# Design review: a minibinder against a heavy-metal-associated domain

The target is the heavy-metal-associated domain-containing protein from Acidimicrobiia bacterium.

Target sequence: MTRPEESTMETLDISVPTVHCRSCKLTIEEALEELDGISTSDVDVDAKRVTVSYDPGAVEPAAISSAIEQAGYPVGR

Starting binder sequence: SLYEIESVMKQLANAKKRIDRIKAAGKIDPQTVSDNEKLRDFLMMQANKLKAGGKGDLEKLKANLKELDDSVAELEALL

Here is the predicted structure of the unmutated complex.
């Protein structure tokens, strides 16, 4: 099988203005772990940003944003 | 195991009581209290999924419970 199905992970960088502590970071990271297709996630508490490496064939950016919001952390523009 | 899952759930119920006391004391930033409440609630949801036979990682759940416990203890020390 010679399909070009190699990892084509994309990066999404999301503003999460209400993140300010480790509990926020853990909650967001665990919410993202519930999704299939997430390779890595990192919450930068100081910058108020979440960086997600994901498989666009397995998960949509909107689902990533929705998971963060459902965890209680509104995403910014 | 089921015993371990139930132990986690008991510790999360205790954490809720501790967070409620922190909140009532009125000395901790409400956003910080809320963040600990959200984490506790999320971990309880994960524990319930595991108890029901659902997908999950008990060792990761236990590690996150320790992080929650450490966070709550830090806040109690500020009272």

All structures and binding effects described here are computed predictions, and none is an experimental measurement.

## The target's His20 loop

The first mutant carries T32D in binder helix 2, where Thr32 only grazes target His20. For binding to the target, T32D is predicted to be beneficial, and this mutant becomes the incumbent, the best design so far. Asp32 hydrogen-bonds to His20, probably because its carboxylate offers the histidine ring a good acceptor.

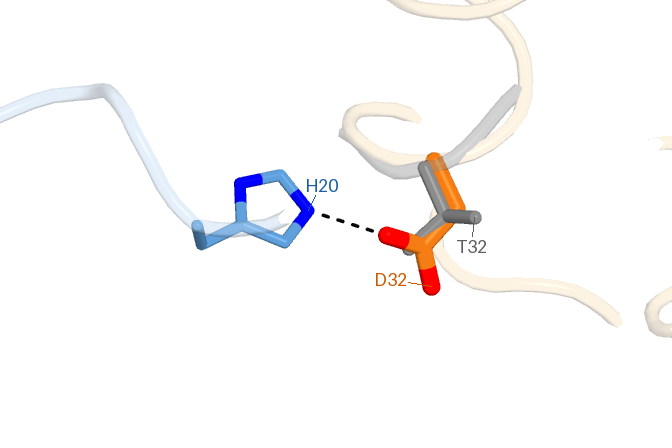
T32D beside target His20, with the old side chain in gray, the new one in orange and the target in blue. Only one of the repeated predictions is pictured each time, with dashes for its possible hydrogen bonds; the text goes by what most predictions agree on, which may be fewer bonds.

## Around target Glu30 and Arg22

The next mutant combines F42L in helix 2 with K60E and N64R in helix 3. Binder Phe42 rests against target Glu30, Ala31 and Glu34, Lys60 forms salt bridges with target Glu30 and Glu33, and Asn64 hydrogen-bonds to Glu30. In this variant, predicted recognition of the target is far poorer than in the incumbent. No reliable bound arrangement emerges. Glu60 may be repelled by the target's glutamates, though the mutations cannot be judged separately.

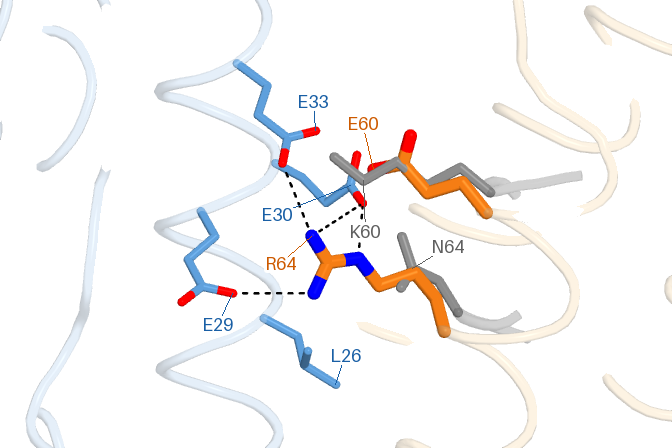
N64R and K60E near target Leu26, Glu29, Glu30 and Glu33.

Q31M and F42R replace binder Gln31, which lies against target His20, and Phe42, which covers target Glu30, Ala31 and Glu34. All told, this variant is expected to bind much more weakly than the incumbent. Its placement is uncertain, but a charged arginine plausibly suits the nonpolar spot around Ala31 poorly, despite the acids nearby.

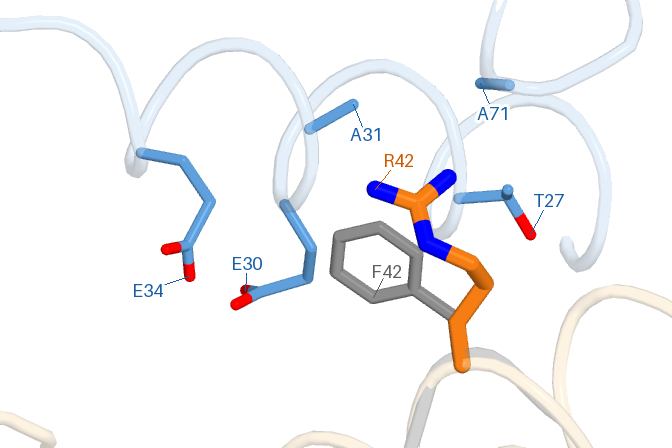
F42R laid onto the incumbent's pose, with target Thr27, Glu30, Ala31, Glu34 and Ala71.

K60A and E67R both alter helix 3, where Lys60 pairs with target Glu30 and Glu33, and Glu67 pairs with target Arg22 while touching Leu26. With these mutations, modelled binding weakens sharply. The new contacts cannot be trusted, but losing charge pairs at both sites, and setting arginine against arginine, is a likely cause.

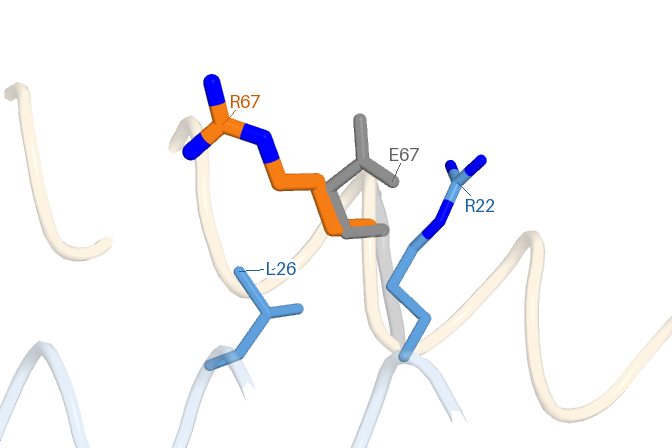
E67R beside target Arg22 and Leu26.

E67K changes only binder Glu67, the partner of target Arg22 and Leu26. It weakens predicted binding, so the incumbent stays. Lys67 still leans on Leu26, which binder Asn64 now also reaches, but the salt bridge to Arg22 is gone. This suggests that the negative charge at position 67 contributes something that packing does not replace.

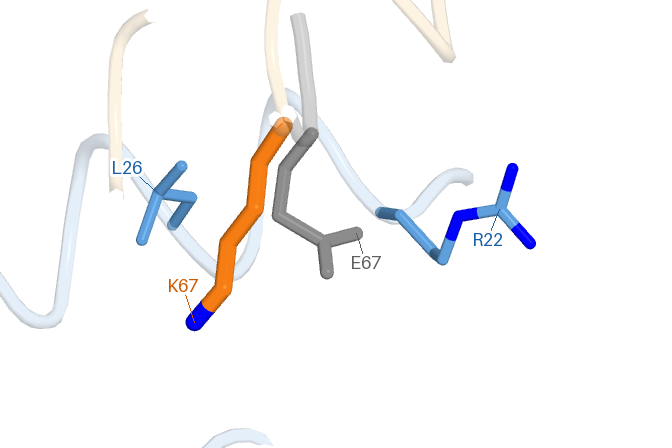
E67K beside target Arg22 and Leu26.

N36M and Q46E replace binder Asn36, hydrogen-bonded to target Ser23, and Gln46, hydrogen-bonded to target Glu30. For binding, the pair is predicted to be very harmful, and no dependable complex results. Methionine is a poor hydrogen-bond partner and Glu46 would face another acid, so either mutation could be responsible.

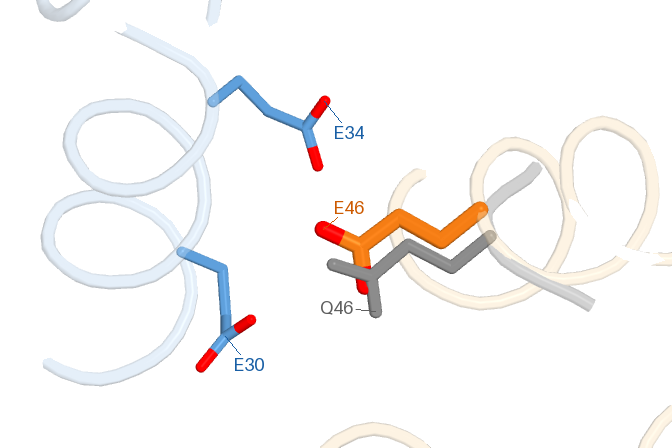
Q46E near target Glu30 and Glu34.

## The target's Gly72 and Tyr73

K38P replaces binder Lys38, which lies along target Gly72 and Tyr73 and hydrogen-bonds to the Gly72 backbone. In the K38P variant, computed recognition of the target is far poorer, and the binder has no well-defined position. Proline lacks lysine's reach and probably also distorts helix 2, which carries much of the interface.

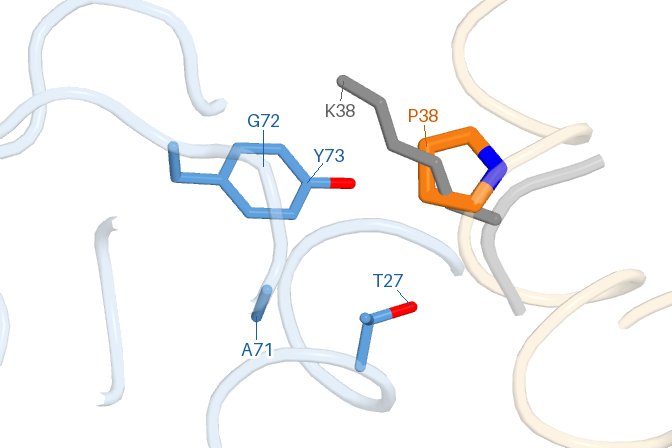
K38P near target Thr27, Ala71, Gly72 and Tyr73.

K38R, R40L and Q46K come together in helix 2. Lys38 meets target Gly72 and Tyr73, Arg40 has no lasting contact, and Gln46 hydrogen-bonds to target Glu30. All told, the variant is predicted to bind more strongly, and all three mutations pass into the incumbent.

Arg38 keeps the packing but loses the backbone hydrogen bond, and Leu40 stays off the target. Lys46 forms salt bridges with target Glu30, Glu33 and Glu34 and hydrogen-bonds to the Glu30 backbone, while binder Lys60 gives up its bridge to Glu30. The backbone of binder Leu39 gains a hydrogen bond to target Thr27, and Phe42 now reaches target Thr27 and Ala71. A positive charge amid the glutamates is the most plausible benefit, although no mutant isolates Q46K.

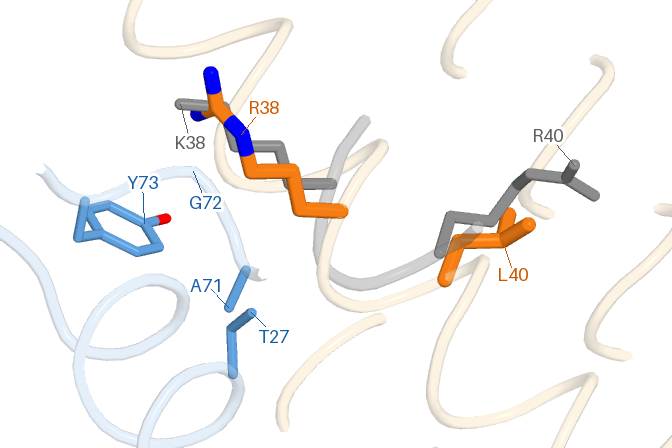
K38R and R40L, with target Thr27, Ala71, Gly72 and Tyr73.

R38A shortens the binder side chain lying against target Gly72 and Tyr73. With R38A, predicted binding weakens greatly. Ala38 merely brushes target Thr27 and Ala71, and new packing of binder Asp35 against Tyr73 does not compensate. Since alanine suits helices well, the loss probably reflects a need for a long side chain that reaches this loop.

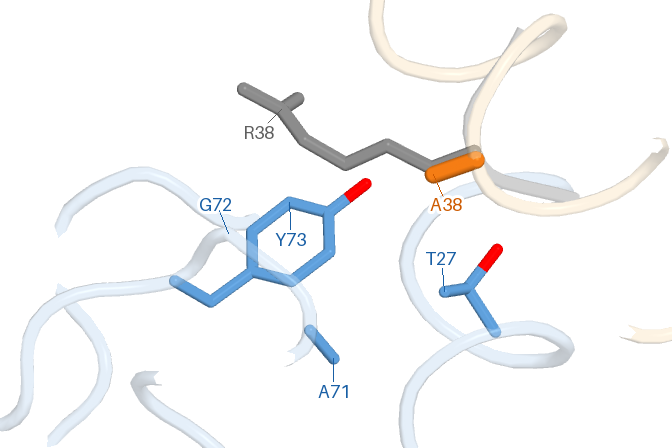
R38A near target Thr27, Ala71, Gly72 and Tyr73.

## Along binder helix 2

N36D and L79Q change binder Asn36, which hydrogen-bonds to target Ser23, and the terminal Leu79, which makes no regular contact. For binding, the pair is computed to be beneficial, and both are carried forward. Asp36 keeps the hydrogen bond and Gln79 remains out of contact. A charged acceptor may hold the serine hydroxyl better, but the unchanged contacts do not explain the gain.

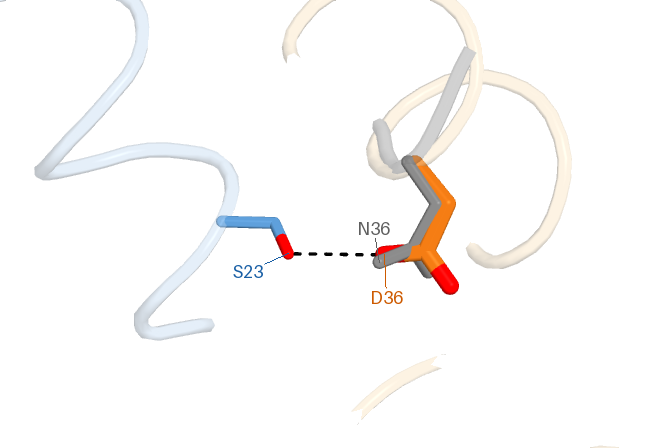
N36D beside target Ser23.

Q31L, L43V and M45Q span helix 2. In the incumbent, Gln31 hydrogen-bonds to target His20 and the Thr18 backbone, Leu43 skims target Glu30, and Met45 rests on target Glu34. In this variant, recognition of the target is expected to be far poorer. Leu31 hardly reaches His20, Val43 and Gln45 make no persistent contact, and binder Lys46 no longer packs against Glu30. Losses at both ends of the helix probably add up.

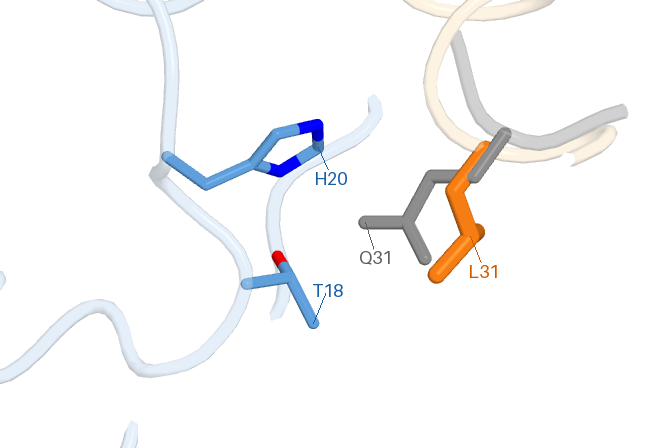
Q31L near target Thr18 and His20.

F42L returns, now with L78Q. Binder Phe42 covers target Thr27, Glu30, Ala31 and Ala71, while Leu78 in helix 3 has no stable contact. Overall, the variant is modelled as binding more strongly and becomes the incumbent.

Leu42 retains Thr27, Glu30 and Ala31, and Gln78 stays clear. Binder Lys60 and Asn64 settle against Glu30, with Lys60 regaining its salt bridge, although Gln31 loses its hydrogen bonds and Lys46 its bridge to target Glu33. The smaller leucine may let helix 3 approach, though L78Q could contribute. The earlier loss with F42L thus more likely came from K60E or N64R, allowing for the different background.

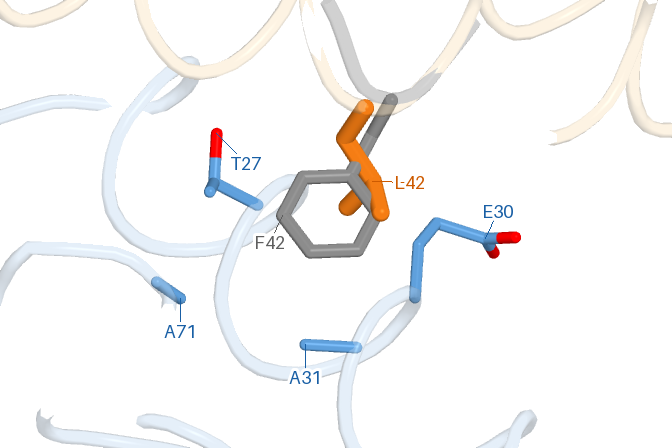
F42L among target Thr27, Glu30, Ala31 and Ala71.

R38E reverses the charge of binder Arg38, which lies along target Gly72 and Tyr73. It severely weakens predicted binding and leaves no credible docking. Glutamate is shorter than lysine or arginine, and its charge may be unwelcome near the loop's backbone carbonyls.

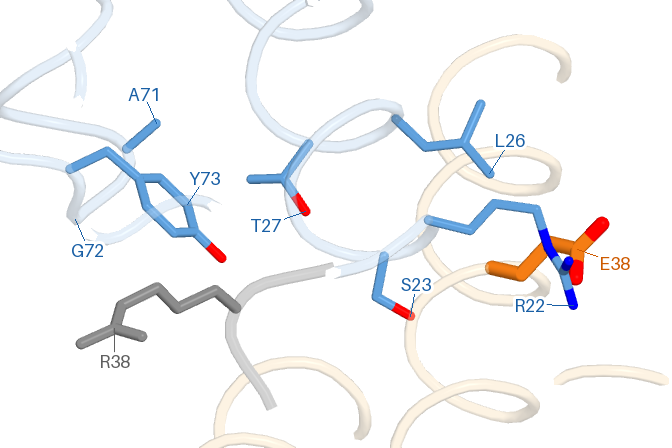
R38E laid onto the incumbent's pose, with target residues including Thr27, Ala71, Gly72 and Tyr73.

D35L is paired with L42S. Binder Asp35 hydrogen-bonds to target His20 and Tyr73 and sits against Cys21 and Cys24, while binder Leu42 covers target Thr27, Glu30 and Ala31. With these mutations, computed binding weakens drastically, and the bound geometry is unresolved. Leucine cannot make aspartate's hydrogen bonds and serine offers little nonpolar surface, so both sites may suffer.

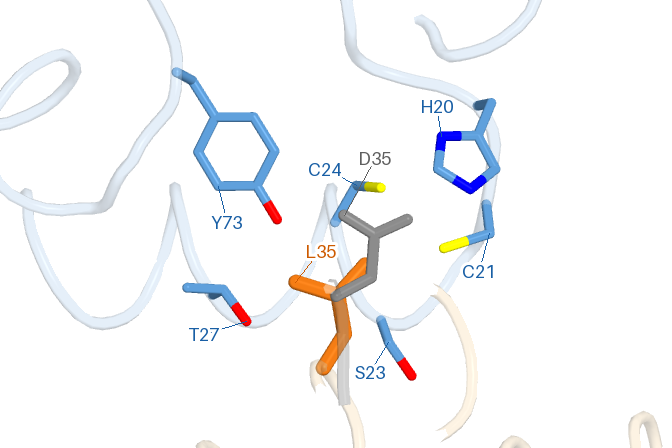
D35L among target His20, Cys21, Ser23, Cys24, Thr27 and Tyr73.

D32T and L42I change binder Asp32, by now only grazing target His20, and Leu42, on target Thr27, Glu30 and Ala31. Together they leave predicted binding essentially unchanged, and the incumbent stays. Thr32 also grazes His20, and Ile42 keeps Glu30 and Ala31 but not Thr27. Binder Lys46 regains target Glu33, while Lys60 and Asn64 pack less against Glu30. Position 42 seems to accept another aliphatic residue, and Asp32 may matter little in this background.

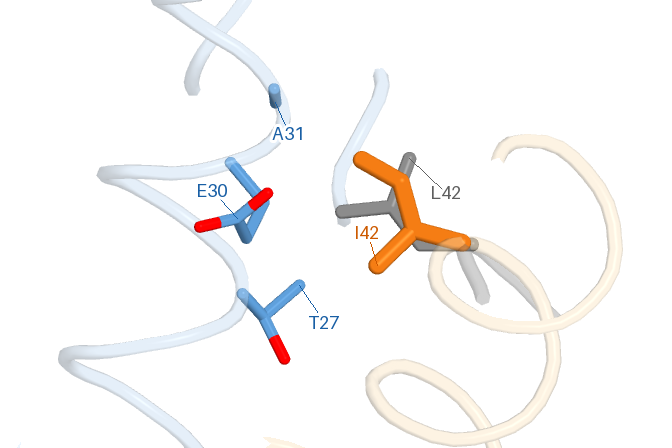
L42I beside target Thr27, Glu30 and Ala31.

## The target's acidic patch and Ser23

K49Q and K60P replace binder Lys49, salt-bridged to target Glu34, and Lys60, salt-bridged to target Glu30 and Glu33. For binding, the combination is predicted to be harmful. Gln49 scarcely meets Glu34, and Pro60 has no sustained contact. The lost charge pairs are a likely cause, and proline may also disturb helix 3.

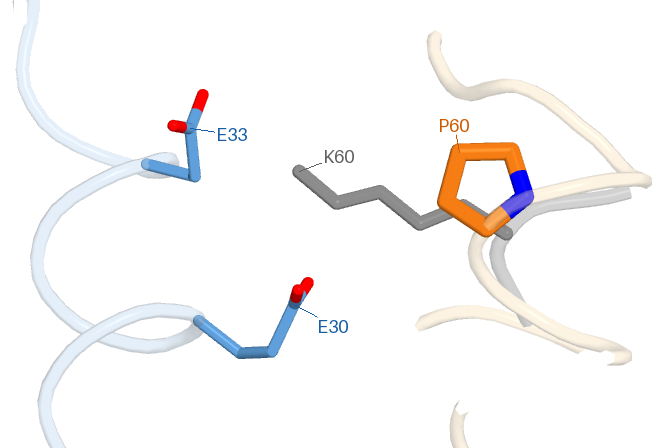
K60P near target Glu30 and Glu33.

K46V and N64Q alter binder Lys46, which bridges target Glu30 and Glu34, and Asn64, which touches and hydrogen-bonds to Glu30. In this variant, modelled recognition of the target is far poorer. Gln64 keeps the hydrogen bond, but Val46 only rests against Glu30. Binder Leu42 also loses target Ala31, and Lys60 loses Glu30. This points toward Lys46 as a support for the whole patch, without excluding an effect of N64Q.

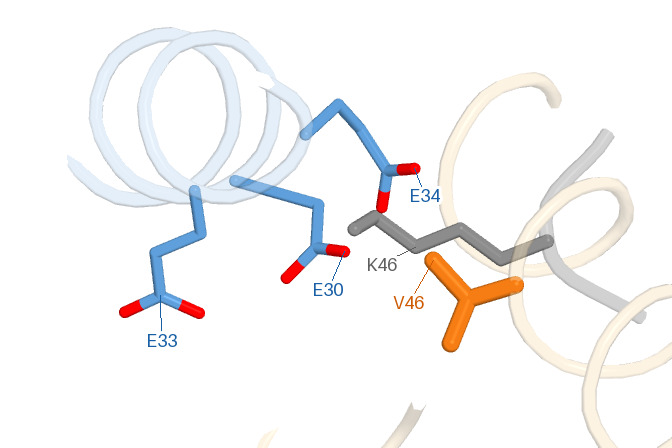
K46V near target Glu30, Glu33 and Glu34.

I5V and S71N change binder Ile5 in helix 1, which has no consistent target contact, and Ser71 in helix 3, which hydrogen-bonds to target Ser23. All told, the variant is expected to bind more weakly than the incumbent. Asn71 keeps that bond and Val5 remains uninvolved, so the contacts do not account for the decline.

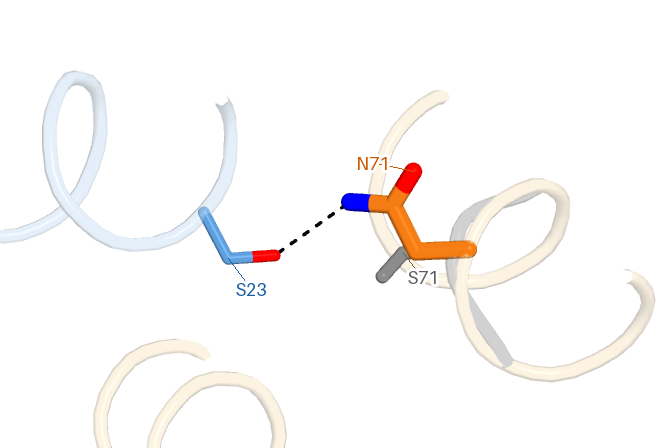
S71N beside target Ser23.

## The interface as a whole

The best design carries T32D, N36D, K38R, R40L, F42L, Q46K, L78Q and L79Q. It is predicted to bind far better than the starting binder, and its interface is modelled with confidence.

Final binder sequence: SLYEIESVMKQLANAKKRIDRIKAAGKIDPQDVSDDERLLDLLMMKANKLKAGGKGDLEKLKANLKELDDSVAELEAQQ

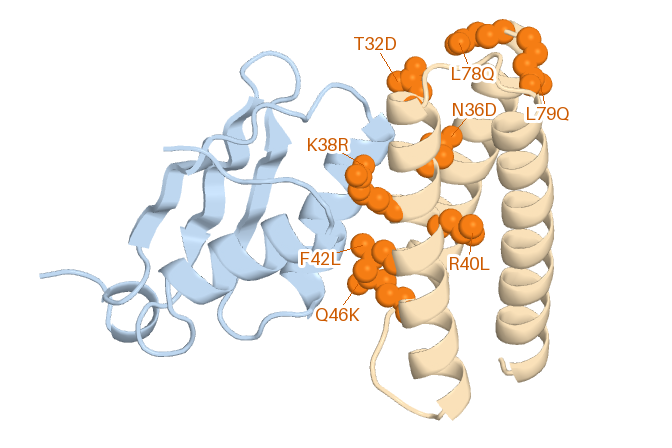
The final complex, with the target in pale blue, the binder in pale orange and side chains that differ from the start as orange spheres.

The predictions favor a binder whose helix 2 changes chemistry along its length. At one end, Asp35 hydrogen-bonds to target His20 and Tyr73, and an acceptor at position 36 meets target Ser23. Position 38 calls for a long, positive side chain, arginine or lysine, against target Gly72 and Tyr73. In the middle, Leu39 and a hydrophobic residue at 42 cover the target helix around Thr27. At the other end, Met45 lies on target Glu34, and lysines at 46 and 49 face the target's glutamates.

From helix 3, the predictions favor Lys60 and Asn64 beside target Glu30, an acid at 67 opposite target Arg22 and, more tentatively, serine at 71. The mutations at binder positions 40, 78 and 79 make no stable contacts and never appear alone, so their value is unknown.

The clearest things to avoid are alanine, proline or glutamate at binder position 38 and a positive charge at 67. With less certainty, because the mutations come in combination, the predictions also disfavor acids facing the target's glutamate patch, removal of the lysines there, charged or small polar residues at 42, and nonpolar replacements at 31, 35 and 36.